Substitutions in a nanobody against an Actinomycetes DUF222 domain-containing protein

Target, the DUF222 domain-containing protein: MTEAIDLALADKTQETPAIEALVGVALTGTDRAFIERCCLKAGSSTSSGAKLLGIAGLCLGHTARRFGRLSPEAIRLARSLAARARLDPSDVSTNAIDGHDDITWILRRARAKWRRGRR

Starting nanobody, numbered sequentially along the chain: QVQLVESGGGLAQAGGSLRLSCAASGRSVSFFAAAWFRQPPGKEREFVAAGVFSSGSTYYADSVKGRFTISRDNAKNTVYLQMNSLKPEDTAVYYCAAILIERDSEFRLKEYWGQGTQVTVSS

Predicted structure:
Amino acid sequence: MTEAIDLALADKTQETPAIEALVGVALTGTDRAFIERCCLKAGSSTSSGAKLLGIAGLCLGHTARRFGRLSPEAIRLARSLAARARLDPSDVSTNAIDGHDDITWILRRARAKWRRGRR
Amino acid sequence: QVQLVESGGGLAQAGGSLRLSCAASGRSVSFFAAAWFRQPPGKEREFVAAGVFSSGSTYYADSVKGRFTISRDNAKNTVYLQMNSLKPEDTAVYYCAAILIERDSEFRLKEYWGQGTQVTVSS
């Protein structure tokens, strides 16, 4: 999986295979930390194109929905990608906005349960 | 507006079969990928099956391999989970998650989740 991302970073014709691989990992992975590492690799690289950057954010949103939590580093990346997408969708595709909205909703919902007390 | 509509859940006997459907309603979308997750009573949500349809790849949790099959019907814009040889341990709320292509913008992928459908398998 990480090899597909590496290929896309070296050769932009490999972006679609990298998107497919990242989506596959996010949907199927049982190890949240590994999924996050793949998303961070794709989403932190200056060599990643706008589609791959946006999909990294989207996949972090999916990961939050699956596991109910994300690492602080992943949350910071998702927020940054969404902000970049709002400023310029050709820099980061708007998929990142959708991903960050999911993360915000999931984490707010978890915090609200905590504040109401557990039964 | 796009919605995922899950159906096909219900009560089954051990050894029986059910087919879950996840239909994308609304025009201008098709499946890029989809997955089924389930949440057994009192347990965390777990992965069941997935397909990345552009590549043709399918994936299954070990607990369902050989018994469950994910498939897609493009004409009906529907993803299926065929569940055979059902066990009481398969009792759960099943969720469809999908990544759809919006047909008016090929680069835009959008994630949707269904509300869940109950599957109960009695011994």

All structures and binding outcomes here are computed predictions, with no experiments behind them.

Round 1 tried F32L in CDR1, and adding it to the binder should make binding much weaker. Phe32 had rested against the target's Glu20 and Val23, and with leucine the complex could not be modelled with confidence. Leucine is still hydrophobic, so the size or flat shape of the ring may have mattered.

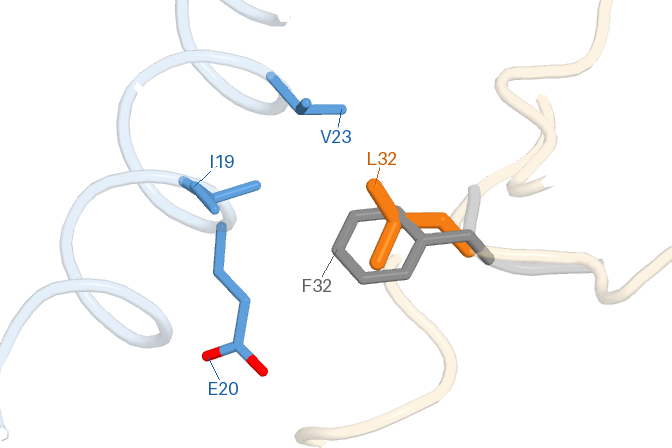
F32L, laid onto the earlier design's pose near target Ile19, Glu20 and Val23, with the old side chain gray, the new one orange and target residues blue. The close-ups each come from a single predicted structure, whose polar contacts are dashed; some don't hold up in repeat predictions, and the text doesn't count them.

Here is the call for round 2, V52N in CDR2: predicted binding was sharply down. Val52 had only grazed the target's Glu20 and Gly24, yet the asparagine variant had no reliable placement. Such light contact explains little, though a polar amide may have been a poor fit for a partly enclosed spot.

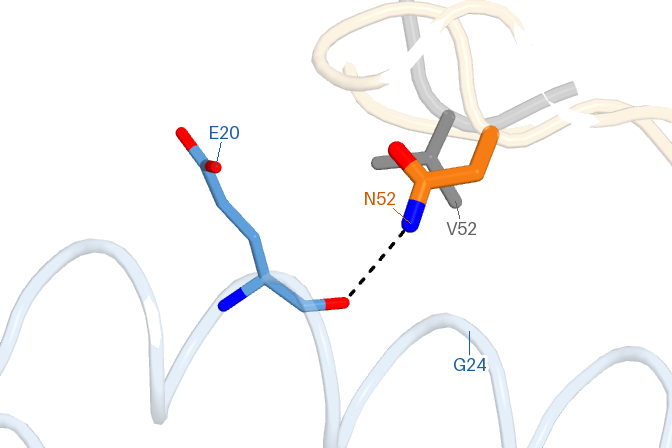
V52N beside target Glu20 and Gly24.

The S54Y variant of round 3, also in CDR2, was predicted to bind the target far worse. Ser54 had hydrogen-bonded to the target's Glu20, and with tyrosine no dependable pose emerged. Tyrosine has a hydroxyl too, but carries it at the end of a bulky ring, probably too far out to make the same bond.

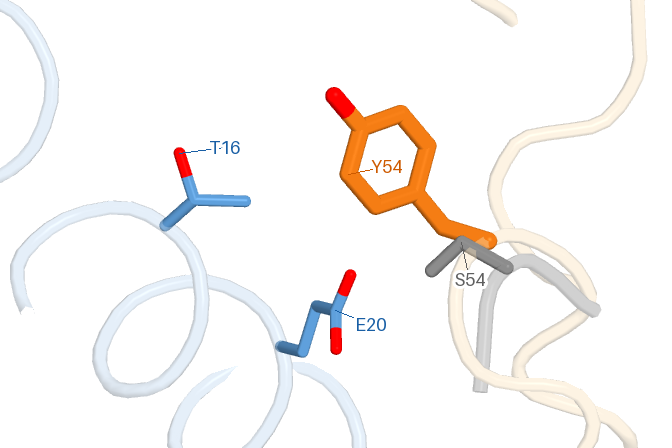
S54Y with target Thr16 and Glu20.

Round 4, R108K in CDR3, came out as a predicted improvement on the baseline, until then the starting design. Arg108 had made a hydrogen bond to the target's Thr94 and a salt bridge with its Asp98. Lysine kept both and added a hydrogen bond to the Thr94 backbone, so its compact charged tip may have suited the site better. Elsewhere, the binder's Ser55 came against the target's Glu20, while its Ile99 lost contact with the target's Val23. R108K was carried forward.

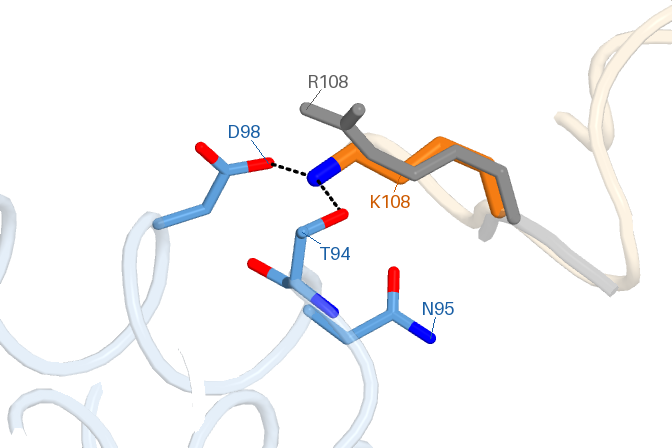
R108K with target Thr94, Asn95 and Asp98.

Given F32Y, the round 5 variant was expected to roughly equal the baseline in binding. Tyrosine sat against the target's Val23 as phenylalanine had, and the binder's Trp113 picked up a contact with the target's Arg65. With the ring preserved, the extra hydroxyl seemed tolerated, but the substitution was not kept.

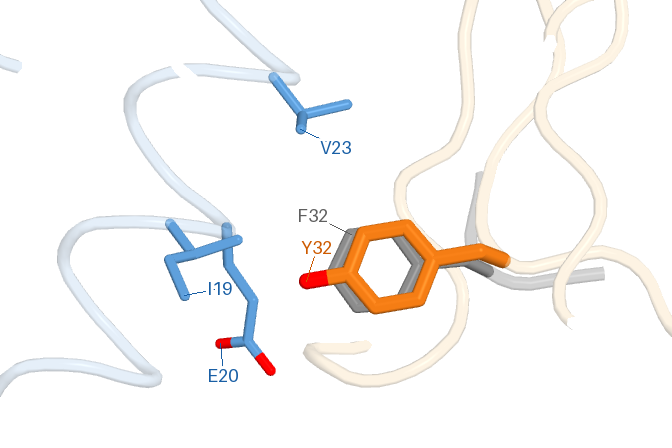
F32Y near target Ile19, Glu20 and Val23.

In round 6, L109V in CDR3 was thought to leave the binder far less able to bind. Leu109 had nestled against the target's Ile55 and Leu58 while its backbone hydrogen-bonded to the target's Asn95. The valine variant could not be placed with any certainty. Valine is shorter and branches next to the backbone, so it may have failed to reach that hydrophobic pair.

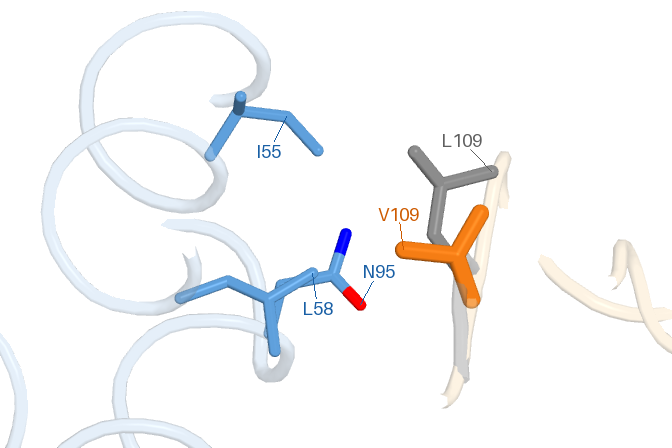
L109V with target Ile55, Leu58 and Asn95.

Round 7 added I99L+E111D, both in CDR3, which together should make binding tighter. Ile99 had been lying against the target's Leu27, whereas Leu99 met its Val23. Asp111 kept the glutamate's hydrogen bond and packing with the target's His62 and gained a salt bridge with its Arg65, although it remained close to the like-charged target Asp102. The binder's framework Trp113 also gained contacts with the target's His62, Arg65 and Arg66. A shorter acid may have let this region settle closer, but neither substitution was tried alone, so the credit belongs to the pair. Both joined R108K in the baseline.

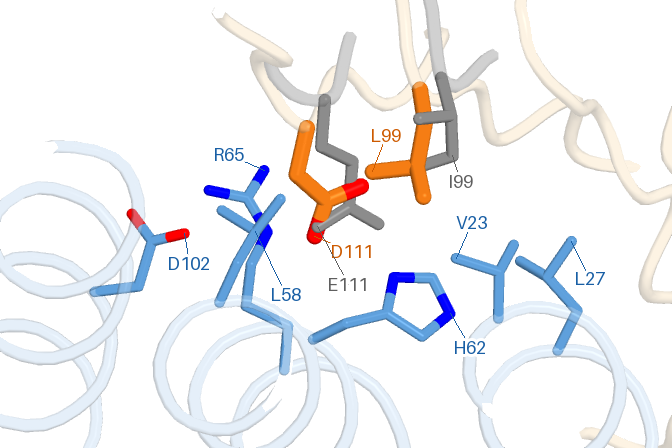
I99L+E111D with target Val23, Leu27, Leu58, His62, Arg65 and Asp102.

For round 8, Y59H+F107I, the call was that predicted binding went down. In CDR2, His59 touched the target's Thr28 as tyrosine had. In CDR3, Phe107 had spanned the target's Ile19, Lys51 and Ile55, but isoleucine reached only Ile55, while keeping the backbone hydrogen bond to the target's Asn95. The reduced coverage is a plausible cause, though the histidine may have contributed too. The baseline stayed as it was.

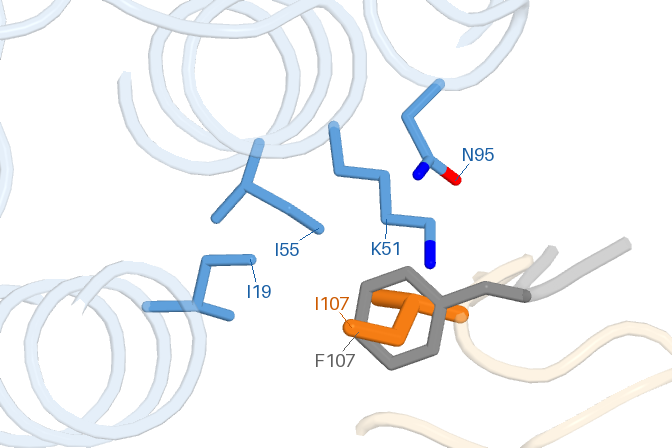
F107I with target Ile19, Lys51, Ile55 and Asn95.

The A34Y variant of round 9, in CDR1, was modelled as binding much worse. Alanine had only brushed the target's Leu27, and tyrosine did no more. The binder's Phe32 gained contact with the target's Glu20 as Ser55 lost it. These small shifts hardly account for so large a drop; the ring may have crowded the nanobody's own loops.

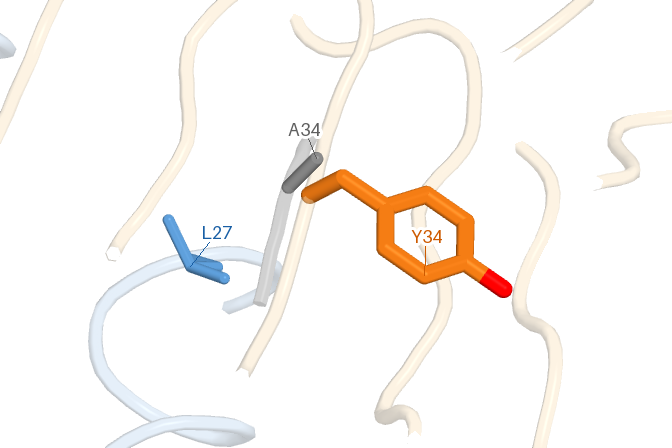
A34Y beside target Leu27.

Round 10, A35Y at the next CDR1 position, was a large predicted regression from the baseline. Ala35 had sat directly against the target's Leu27, and the tyrosine variant gave no trustworthy complex. Where a methyl group already reaches the target, there is probably little room for a ring.

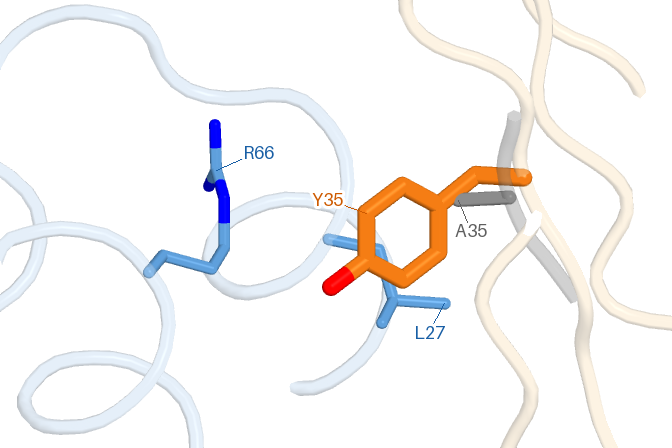
A35Y with target Leu27 and Arg66.

Given F32M, the round 11 variant was expected to fall far short of the baseline in binding. Phe32 had covered the target's Val23, whereas methionine lay against its Glu20, and the binder's Ser55 lost its own Glu20 contact. As with leucine, a hydrophobic side chain without a ring seemed unable to stand in for phenylalanine.

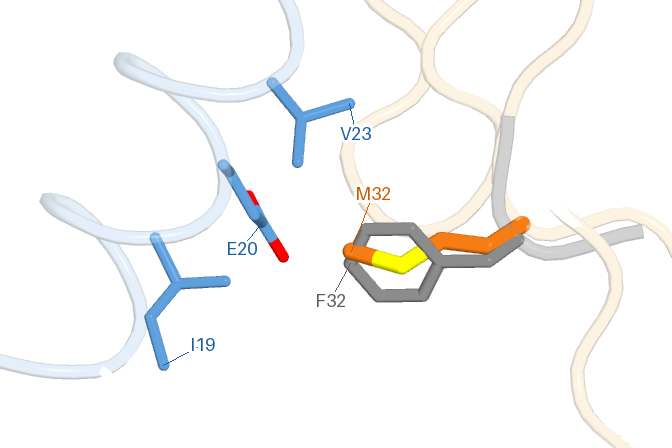
F32M near target Ile19, Glu20 and Val23.

In round 12, L109F was thought to leave the binder much less able to bind. Phenylalanine kept leucine's contacts with the target's Ile55 and Leu58 and the backbone bond to its Asn95, but the binder's Phe107 lost touch with Ile55. The larger ring may have displaced its neighbour. Taken with valine, this suggested a site that is particular about size and shape.

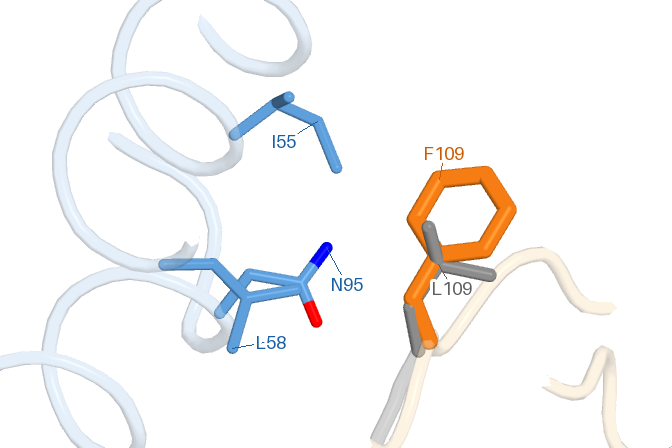
L109F with target Ile55, Leu58 and Asn95.

Round 13 returned to F32Y, and adding it to the baseline that now held I99L+E111D should make binding tighter. Tyrosine again rested on the target's Val23 just as phenylalanine had, so the contacts do not explain the gain. The same substitution had been neutral in round 5, and its value may have depended on the changed background, where the binder's Leu99 also met Val23. F32Y was carried forward.

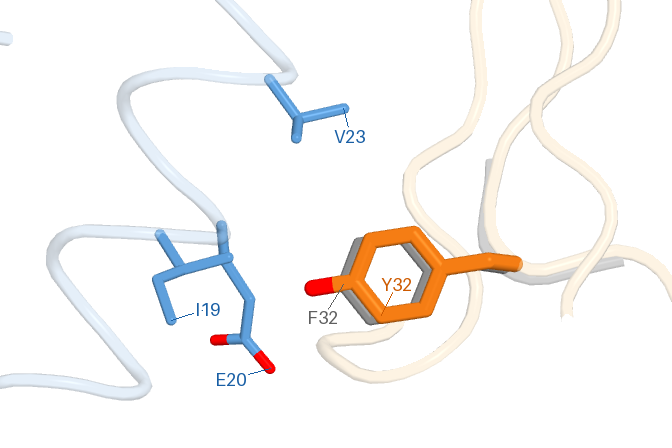
F32Y with target Ile19, Glu20 and Val23.

The call for round 14, D111H, was that predicted binding fell steeply. In this baseline, Asp111 had packed against and hydrogen-bonded to the target's His62, with a backbone hydrogen bond to its Arg65. Histidine kept the His62 contacts and replaced the like-charge encounter with the target's Asp102 with a hydrogen bond. However, it traded the backbone bond to Arg65 for packing, and the binder's Trp113 came away from His62. Those losses, or the loss of negative charge near Arg65, may have outweighed the new bond.

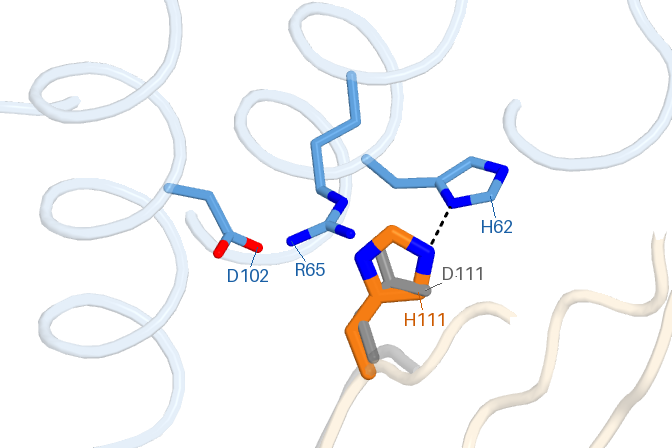
D111H with target His62, Arg65 and Asp102.

The Y32H variant of round 15 was predicted to bind far worse. Tyr32 had lain on the target's Val23, but histidine made no lasting contact with the target, and the binder's Ser55 again left the target's Glu20. Histidine is aromatic but smaller and more polar, so this position apparently needed the larger, more hydrophobic ring shared by phenylalanine and tyrosine.

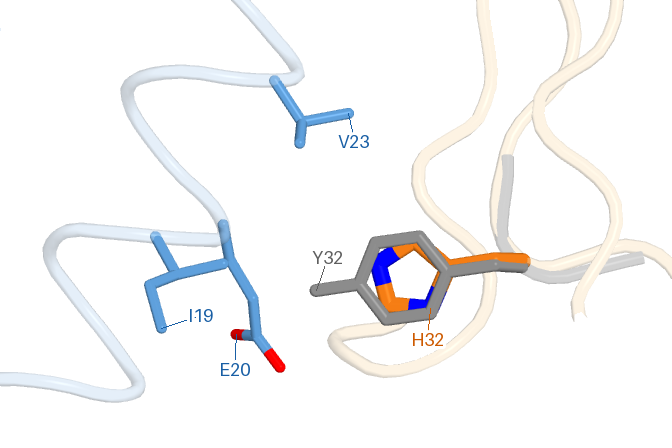
Y32H near target Ile19, Glu20 and Val23.

Round 16, L109E, was a major predicted regression from the baseline. Where leucine had engaged the target's Ile55, Leu58 and Asn95, glutamate left the complex without a credible pose. Burying a charge against two hydrophobic side chains would be costly, and together with valine and phenylalanine this pointed to a need for both leucine's shape and its nonpolar character.

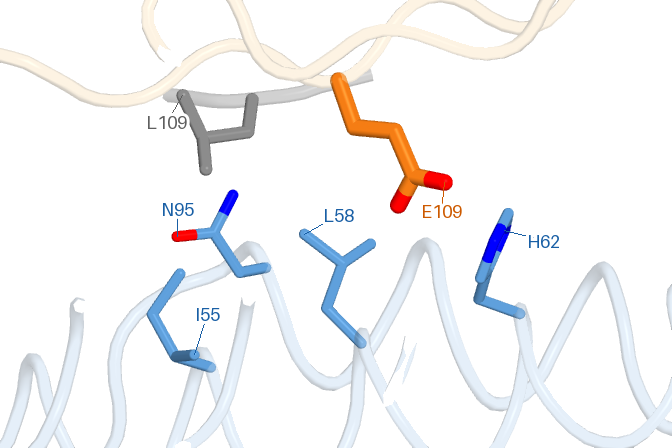
L109E with target Ile55, Leu58, His62 and Asn95.

The best design overall was the one from round 13, carrying F32Y+I99L+R108K+E111D. Its interface was modelled with confidence, and it was predicted to bind far better than the starting nanobody.

Final sequence: QVQLVESGGGLAQAGGSLRLSCAASGRSVSFYAAAWFRQPPGKEREFVAAGVFSSGSTYYADSVKGRFTISRDNAKNTVYLQMNSLKPEDTAVYYCAALLIERDSEFKLKDYWGQGTQVTVSS

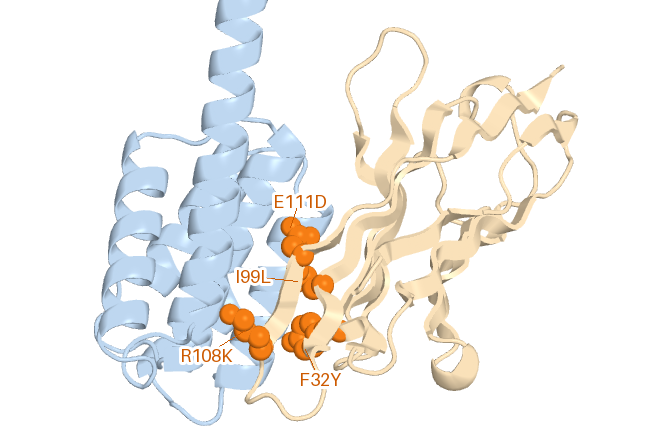
The whole final complex, with the target pale blue, the binder pale orange and the side chains that differ from the start as orange spheres.

For this target, the predictions favor closely fitted cover for its hydrophobic helical surfaces. The target's Val23 took a six-membered aromatic ring at binder position 32, preferably tyrosine in the final background, alongside Leu99. Its Leu27 was met by the binder's Ala35, Phe47 and Ala50, and its Thr28 by Phe47 and Tyr59. Its Ile55 and Leu58 were best served by leucine at 109, with the binder's Phe107 reaching across target Ile19, Lys51 and Ile55, and both binder backbones bonding to target Asn95.

At the polar sites, the predictions favor a small hydrogen-bonding Ser54 for the target's Glu20, with Val52 and Ser55 beside it, and lysine at 108 for the target's Thr94 and Asp98. Near the target's His62, Arg65 and Arg66, they favor an acid at 111 (aspartate, as paired with Leu99) and the packing supplied by framework Trp113 and Phe37. They argue against tyrosine at 34, 35 or 54, asparagine at 52, histidine at 111, leucine, methionine or histidine at 32, the Y59H+F107I pair, and a smaller, larger or charged residue at 109. Every substitution that was kept preserved the chemical class of the original residue and adjusted only its fit.